# Side-chain swaps in a minibinder against a nucleotidyltransferase domain

A largely helical surface that mixes hydrophobic side chains with lysines poses a chemical problem: a binder has to cover the nonpolar groups without stranding the charges away from water or a partner. Here that surface belongs to a nucleotidyltransferase domain-containing protein from the Patescibacteria group.

Target sequence: MEIIAEQKLSVAKVAKKFKLKLILIFGSFASGKQRKGSDLDVAILGLKGISFNEEIKIAGELSLIFSKNVDISVLNTANPLLTFQASKNSILLYGNKEDFFKFKIYAFSRYNDYAPYFLMERDLNKKIINSYASR

Starting minibinder, 86 residues: SLQRYESDGVSVEIDSDGNVRKINISENGELFFQTPDGKLVVVEVEGNNLEVLVRDGKKYVFVKDKVESNIPESVVRAVEEAKRQL

Backbone model:
């Protein structure tokens, strides 16, 4: 997905207005598997809690910037699976790279506490299959 | 014994002491793994760009580097250097 400089500036204004630490694109647009009419999956991490009214306003503002329906996931309160899904192969739309990587490790750690370490199809499932097959 | 992790053209082998023995990279990708001593690691390779974060409890080390055609050794060095800085 290509993001132009004007869009990045507008996203930064949204992030500052709502005190967001990270804005990520994940799902089909991040993987390049989007279809015509697909919603844009966006994950947000606030510096503080994000109210439902704020979530609606953020979704509306981002929808205007990208001319797409935006589906917001709030990472501050997301379950471990959603949090990890939002961290994998996601596109950093706003925030610094170190904070993004800290989030990735947080998401992995949290998911690892609640699910088998080696079951993820992309990264971990291959390890489990290879380990089993080599016995 | 060695532990092996693989995803999207990136793989890592870690010995029982937590030392990274080998990292193979055949294409862009990212890999998450935990060392036996409990450190959490994320590695991302995009083109010639290498980024590594290692976490141990509340401490983090973030390393940005470049990779060349002989990528495996530079990635191992970056991960082990990040672990040492903790």
């Amino acid at each position: 997905m290509e993001i132009i400089a004007e869009q990045k500036l507008s996203v930064a204004k949204v992030a500052k207005k709502f005190k967001l630490k990270l804005i990520l694109i994940f799902g089909s647009f991040a993987s390049g598997k989007q279809r015509k009419g697909s919603d844009l999956d966006v994950a947000i991490l606030g510096l503080k809690g994000i109210s439902f009214n704020e979530e609606i306003k953020i979704a509306g503002e981002l929808s205007l910037i990208f001319s797409k329906n935006v589906d917001i996931s709030v990472l501050n309160t997301a379950n471990p699976l959603l949090t990890f899904q939002a961290s994998k192969n996601s596109i950093l739309l706003y925030g610094n790279k170190e904070d993004f990587f800290k989030f990735k490790i947080y998401a992995f750690s949290r998911y690892n506490d609640y699910a088998p370490y080696f079951l993820m199809e992309r990264d971990l499932n291959k390890k489990i299959i290879n380990s089993y097959a080599s016995r | 014994s060695l532990q092996r992790y693989e995803s999207d053209g990136v793989s890592v082998e870690i010995d029982s002491d937590g030392n990274v023995r080998k990292i193979n990279i055949s294409e862009n990708g990212e890999l998450f793994f935990q060392t036996p001593d409990g450190k959490l690691v994320v590695v991302e390779v995009e083109g010639n760009n290498l980024e590594v974060l290692v976490r141990d409890g509340k401490k983090y080390v973030f390393v940005k580097d470049k990779v060349e055609s002989n990528i495996p050794e530079s990635v191992v060095r970056a991960v082990e250097e990040a672990k040492r800085q903790l």

Structures and outcomes alike come from computer prediction, with no laboratory measurement behind them. Each variant makes several swaps in the current lead, the best binder design so far.

## R4N, E6R, F32Y and E44D

These swaps alter strand residues of the starting design, which has no reliable placement on the target. Against that design, they are predicted to give a poorer binder. The variant's placement is also uncertain, so contacts offer no explanation.

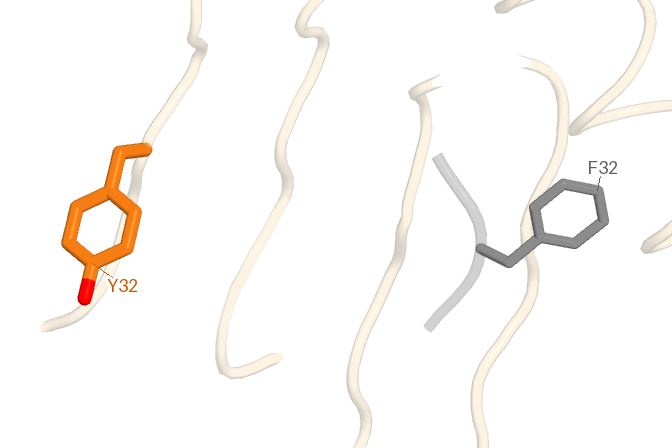
F32Y, with the old binder laid onto the new pose, old side chain gray and new orange; target residues, blue in close-ups, are too distant to appear. These views use one predicted model apiece and draw its polar contacts as dashes; the description keeps to bonds found in a majority of the models.

## D8N, F32M, L40K and L53M

Binder D8 lies in a loop and F32, L40 and L53 on strands, all without assignable contacts. According to the prediction, this variant binds worse than the current lead. It finds no convincing pose either, and the starting design stays.

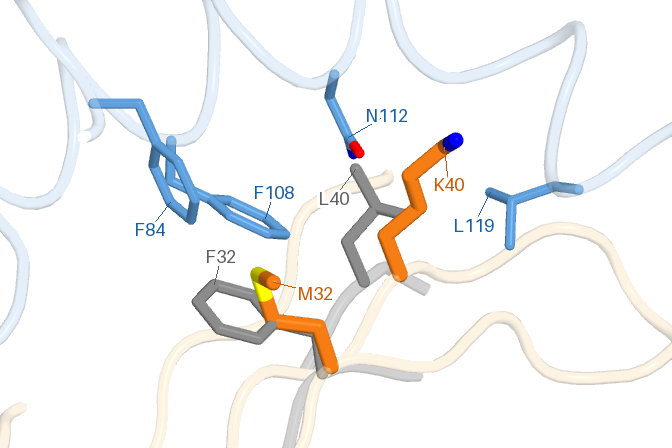
F32M and L40K near target F84, F108, N112 and L119, with the old binder laid onto the new pose.

## R55K, Y60R and F62W

The original residues sit on strands 6 and 7, their partners undefined. Here the swaps lower predicted binding. Docking remains too uncertain to suggest why.

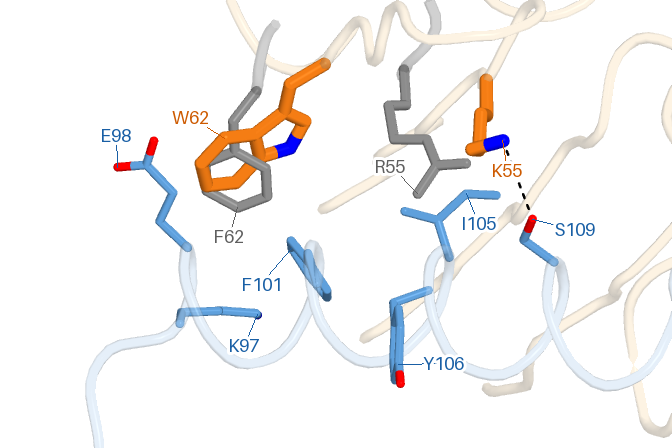
R55K and F62W beside target K97, E98, F101, I105, Y106 and S109.

## E44L, G47D, L53M and K66E

Binder E44, L53 and K66 occupy strands and G47 a loop, again without defined partners. Against the current lead, these swaps are predicted to make a better binder, and all are carried forward.

A credible pose emerges, with L44 resting on target F101 and M53 on target E98, F101, K102 and I105. Binder D47 and E66 make no lasting contact. Replacing a carboxylate with leucine beside an aromatic ring plausibly eases burial, although no swap is isolated and L53M also appeared in a losing variant.

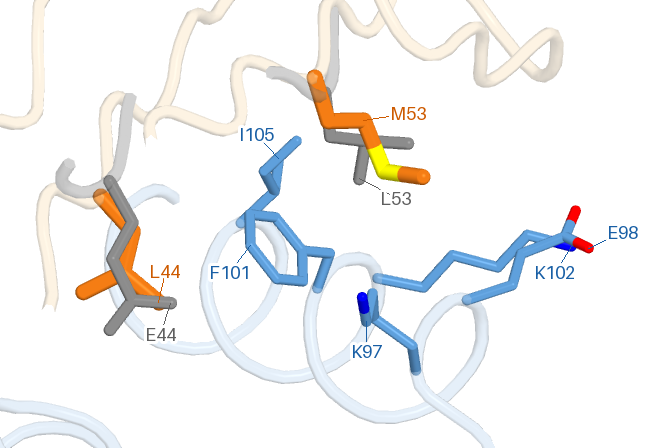
L53M and E44L beside target K97, E98, F101, K102 and I105.

## Y60D, P72N and K83L

Binder Y60, on strand 7, lies against target K102 and I105, while helix residues P72 and K83 have no stable partner there. According to the prediction, this variant binds far better than the current lead, which it replaces.

D60 only grazes target K102, but the pose shifts. Binder F32 now meets target K88, V42 meets target K104, and E46 forms a salt bridge with target K97, while S7 loses its hydrogen bond to target K88. Trading a bulky ring for a small acid may let the sheet settle among the lysines, though the helix swaps could also contribute.

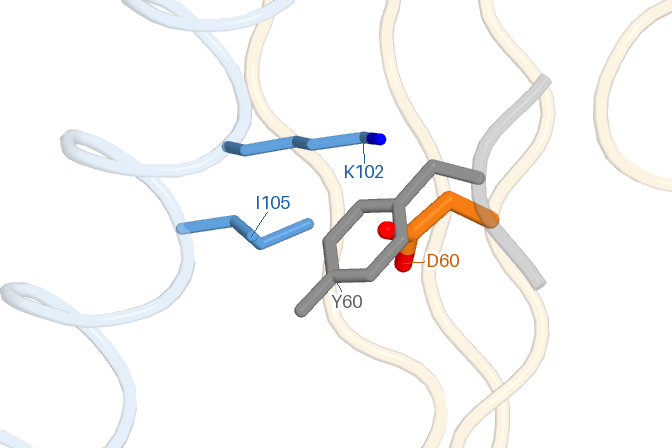
Y60D beside target K102 and I105.

## F32Y and E80V

Binder F32, on strand 4, nestles among target F84, K88, K104 and F108; helix residue E80 has no lasting contact. Here the swaps sharply lower predicted binding.

Y32 keeps those partners except target K104. As the pose shifts, V42 also loses its packing against target K104, and E51 and F62 lose theirs against target K97. The added hydroxyl may be hard to accommodate, but E80V cannot be excluded.

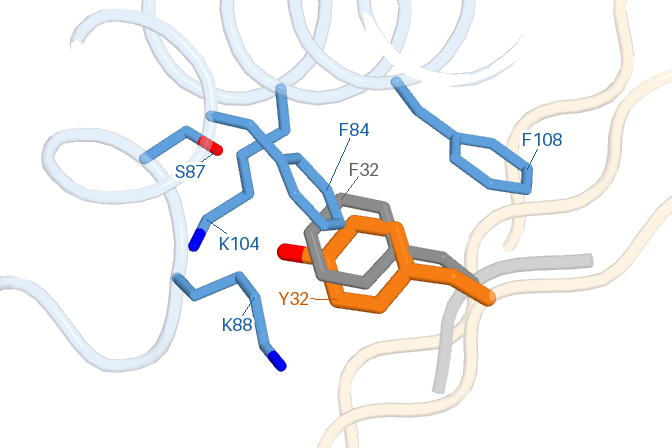
F32Y among target F84, S87, K88, K104 and F108.

## I14L and V20I

Neither I14, on strand 2, nor loop residue V20 consistently touches the target. Against the current lead, the pair is predicted to yield a better binder, and both swaps are kept.

The new residues also stay out of the interface, yet the pose moves, letting binder S7 hydrogen-bond to target K88 again and D8 to target N89. The gain is probably indirect, perhaps through repacking within the binder.

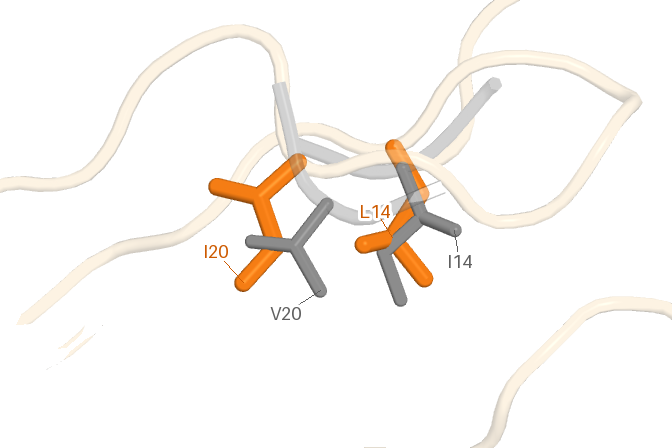
I14L and V20I, with the old binder laid onto the new pose and no target residue near enough to draw.

## Q3V, E6Q, D8W and F32Q

Binder D8 hydrogen-bonds to target N89 and F32 sits against target F84, K88, K104 and F108; Q3 and E6 lack regular partners. According to the prediction, this variant binds worse than the current lead.

Q32 hydrogen-bonds to target K88 and retains F108 but leaves F84 and K104. The hydrogen bonds from binder positions 7 and 8 vanish, while E30 gains contacts with target K88 and K104. These gains apparently cannot replace the lost ring packing and polar bonds.

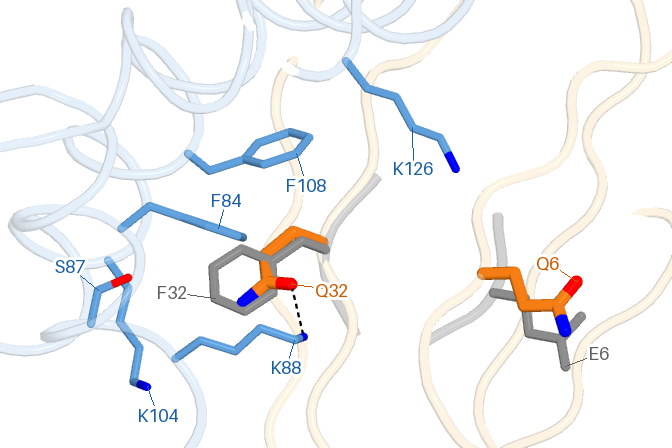
F32Q and E6Q with target F84, S87, K88, K104, F108 and K126.

## L2G and F62I

Binder F62, on strand 7, spans target K97, E98 and F101; L2 has no persistent contact. Here the swaps greatly lower modelled binding.

I62 reaches only target E98, and binder E51 loses its salt bridge to target K97, although E30 gains packing against target N89. A shorter, branched side chain probably cannot cover what the ring does, and glycine may also loosen the binder's N-terminus.

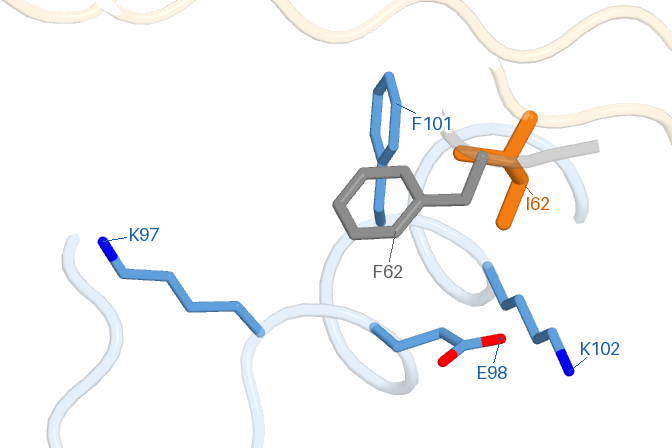
F62I beside target K97, E98, F101 and K102.

## F33W, L40A, R55E and F62M

Binder L40 covers target I105, F108 and S109, R55 leans on target I105, F62 spans target K97, E98 and F101, and F33 skims target F108. Against the current lead, these swaps are predicted to leave a far poorer binder.

A40 loses target S109, which E55 now hydrogen-bonds, M62 retains only target F101, and W33 stays marginal. The pose shifts, breaking the polar links from binder S7, D8 and E51. Thinner packing at positions 40 and 62 is a likely contributor.

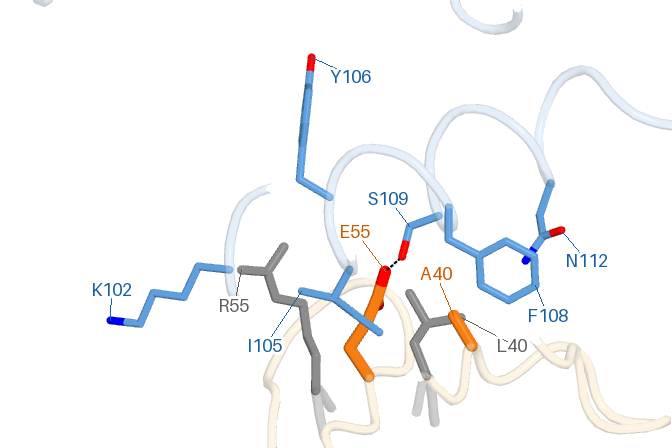
L40A and R55E with target K102, I105, Y106, F108, S109 and N112.

## L2F, E30D and F62H

Binder E30, on strand 4, pairs with target K104 and hydrogen-bonds to the target's N89 backbone. F62 covers target K97, E98 and F101, and L2 has no regular partner. According to the prediction, this variant binds worse than the current lead.

D30 preserves those links and adds contacts with target K88 and N89. H62 hydrogen-bonds to target E98 but loses K97. The smaller, more polar ring may cost more than the added bonds repay.

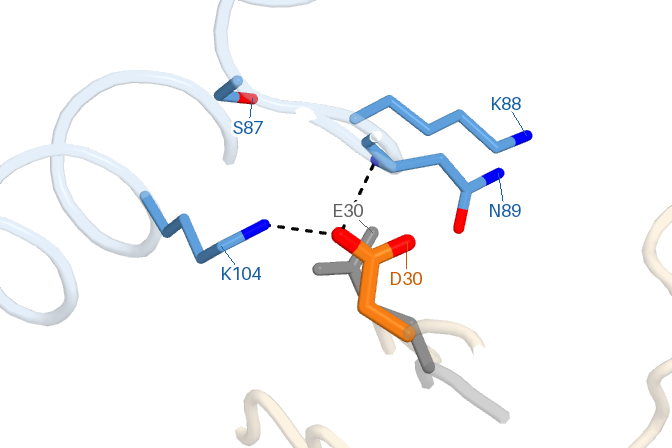
E30D beside target S87, K88, N89 and K104.

## F32K and V42I

Binder F32 contacts target F84, K88, K104 and F108, while V42, on strand 5, fits against target F101, K104 and I105. Here the swaps steeply lower computed binding.

No reliable pose remains. Lysine would put a positive charge near target lysines, and isoleucine might crowd the valine's space.

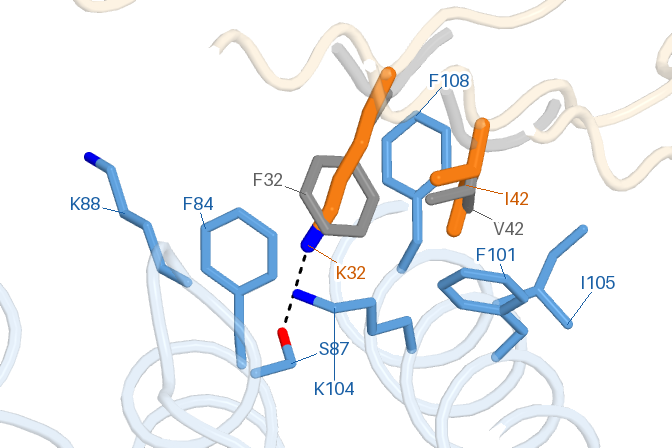
F32K and V42I with target F84, K88, F101, K104, I105 and F108.

## L2T and D60S

Binder D60 just brushes target K102, and L2 makes no sustained contact. Against the current lead, the pair is predicted to give a much poorer binder.

Neither new residue holds a target contact. Losing a negative charge near lysines may matter, but the contacts do not explain so large a drop.

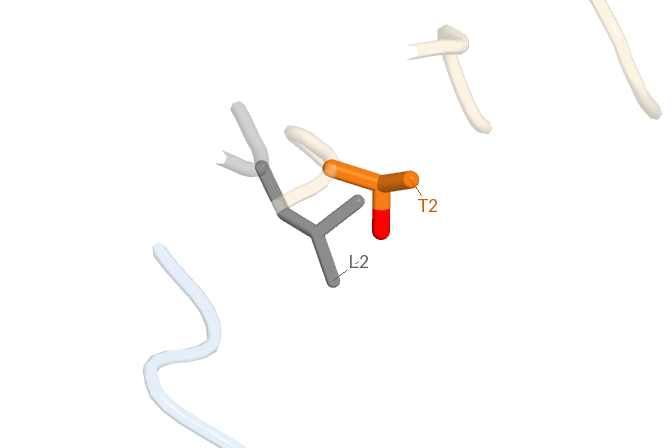
L2T, with the old binder laid onto the new pose and no target residue within drawing range.

## V42L and R55M

Binder V42 meets target F101, K104 and I105, and R55, on strand 6, also meets target I105. According to the prediction, this variant binds far worse than the current lead.

Both replacements keep their partners, and D60 gains a salt bridge to target K102. However, F32 loses target K88, and F62 loses target K97 and E98. A larger residue at position 42 may prop the surfaces apart, though the loss of arginine could also matter.

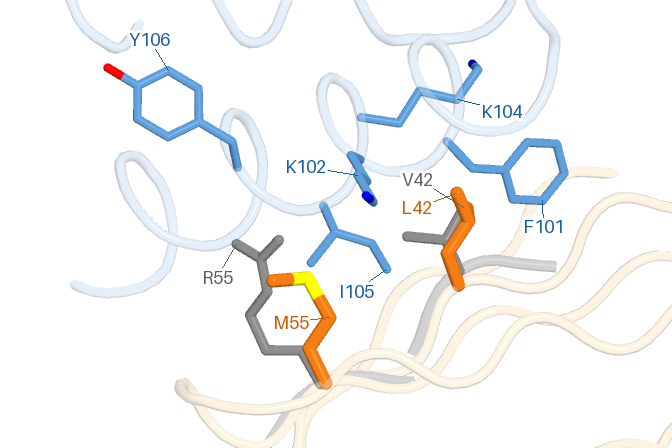
V42L and R55M beside target F101, K102, K104, I105 and Y106.

## R4S, L40I and F62P

Binder L40 rests on target I105, F108 and S109, and F62 on target K97, E98 and F101; R4 has no stable partner. Here the swaps strongly lower predicted binding.

The binder can no longer be placed with confidence. Proline removes both the aromatic ring and a backbone hydrogen-bond donor from strand 7, making it the likeliest cause.

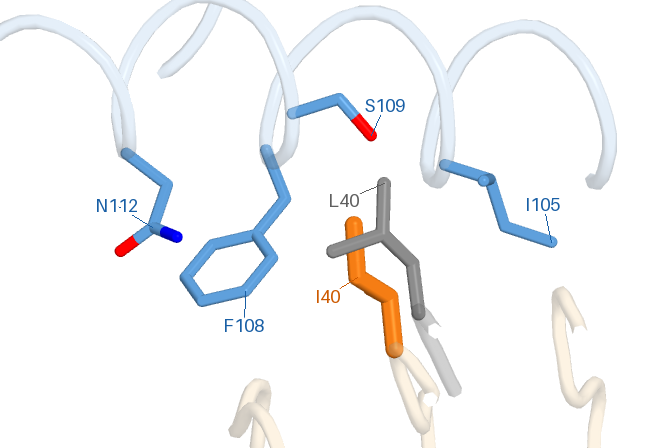
L40I beside target I105, F108, S109 and N112.

## L2F, E6D, E30S and L44A

Binder E30 links to target N89 and K104, and L44 touches target F101; L2 and E6 lack lasting contacts. Against the current lead, these swaps are predicted to produce a far poorer binder.

In a shifted pose, S30 merely grazes target K88, and binder S7 and D8 lose their hydrogen bonds. A44 still meets target F101, while F2 skims target S131 and D6 skims target L124 and K127. Lost polar links and thinner cover over target F101 could both contribute.

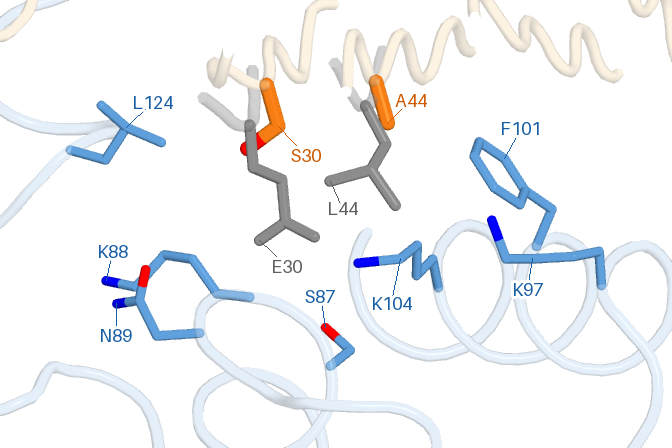
E30S and L44A with target K88, N89, K97, F101 and K104.

## L2F, L40A and V54H

Binder L40 lies against target I105, F108 and S109, V54 scarcely reaches target I105, and L2 has no consistent partner. According to the prediction, this variant binds much worse than the current lead.

Its pose is unresolved. Alanine would remove nonpolar surface, and histidine might disturb the fold around strand 6.

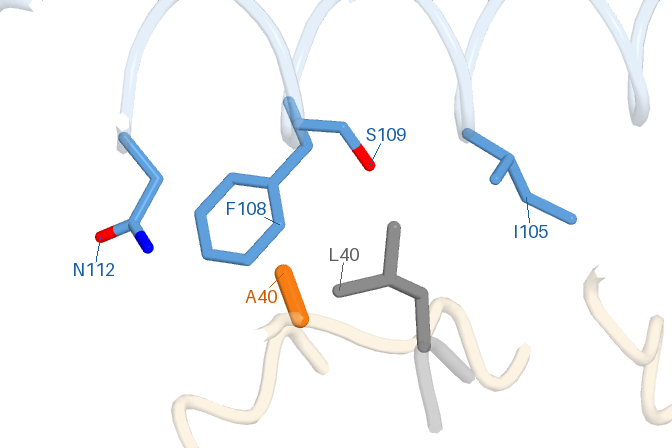
L40A beside target I105, F108, S109 and N112.

## S1E, E30Y, V42H and M53L

Binder E30 bonds to target N89 and K104, V42 and M53 share target F101 and I105, and S1 holds no contact. Here the swaps drastically lower expected binding.

No dependable pose survives. Tyrosine cannot supply the salt bridge, and histidine is probably too large and polar for position 42, but their effects cannot be separated from the other swaps.

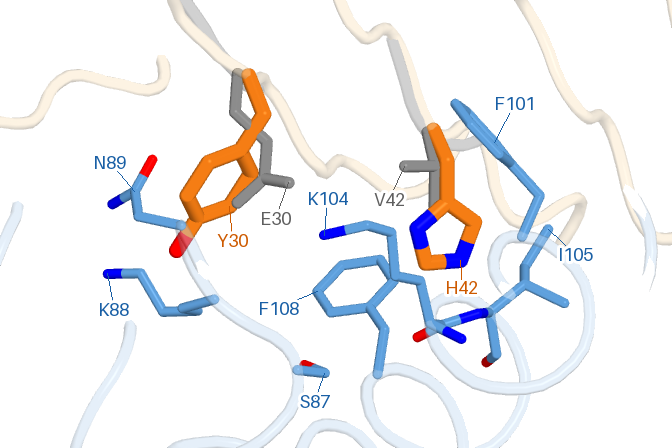
E30Y and V42H near target K88, N89, F101, K104 and I105, with the variant laid onto the earlier design's pose.

## The retained swaps and what the target favors

The best design is the I14L and V20I variant, which inherits E44L, G47D, L53M, K66E, Y60D, P72N and K83L. It has a confidently modelled interface and is predicted to bind far better than the start.

Final sequence: SLQRYESDGVSVELDSDGNIRKINISENGELFFQTPDGKLVVVLVEDNNLEVMVRDGKKDVFVKDEVESNINESVVRAVEEALRQL

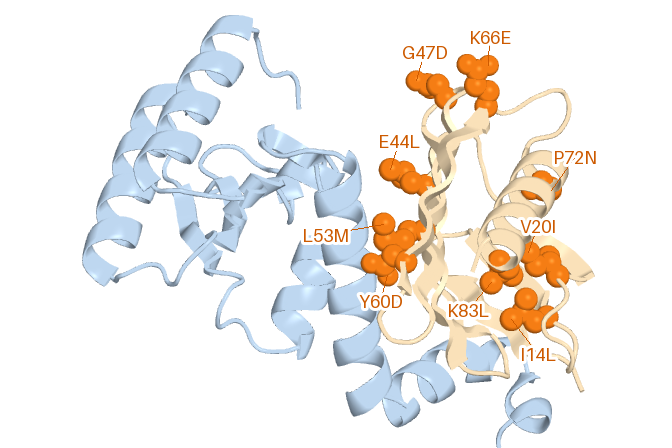
The whole final complex, with the target pale blue, the binder pale orange and side chains that differ from the start as orange spheres.

The predictions favor a nonpolar sheet face laid over target F101, I105 and F108. On the binder, that means phenylalanines at 32 and 62, a compact valine at 42, and leucine or methionine as in L40, L44 and M53, with R55 also resting on target I105.

Around this center they favor acidic and hydrogen-bonding side chains: E30 for target K104 and N89, E46 and E51 for target K97, S7 for target K88, D8 for target N89, and probably a small acid at 60 near target K102.

Because the swaps came in groups, individual preferences remain inferences. The predictions argue against replacing either phenylalanine, enlarging position 42, trimming 40 or 44 to alanine, or removing the charge at 30 or 60. They favor preserving the central packing over trading it for new polar bonds.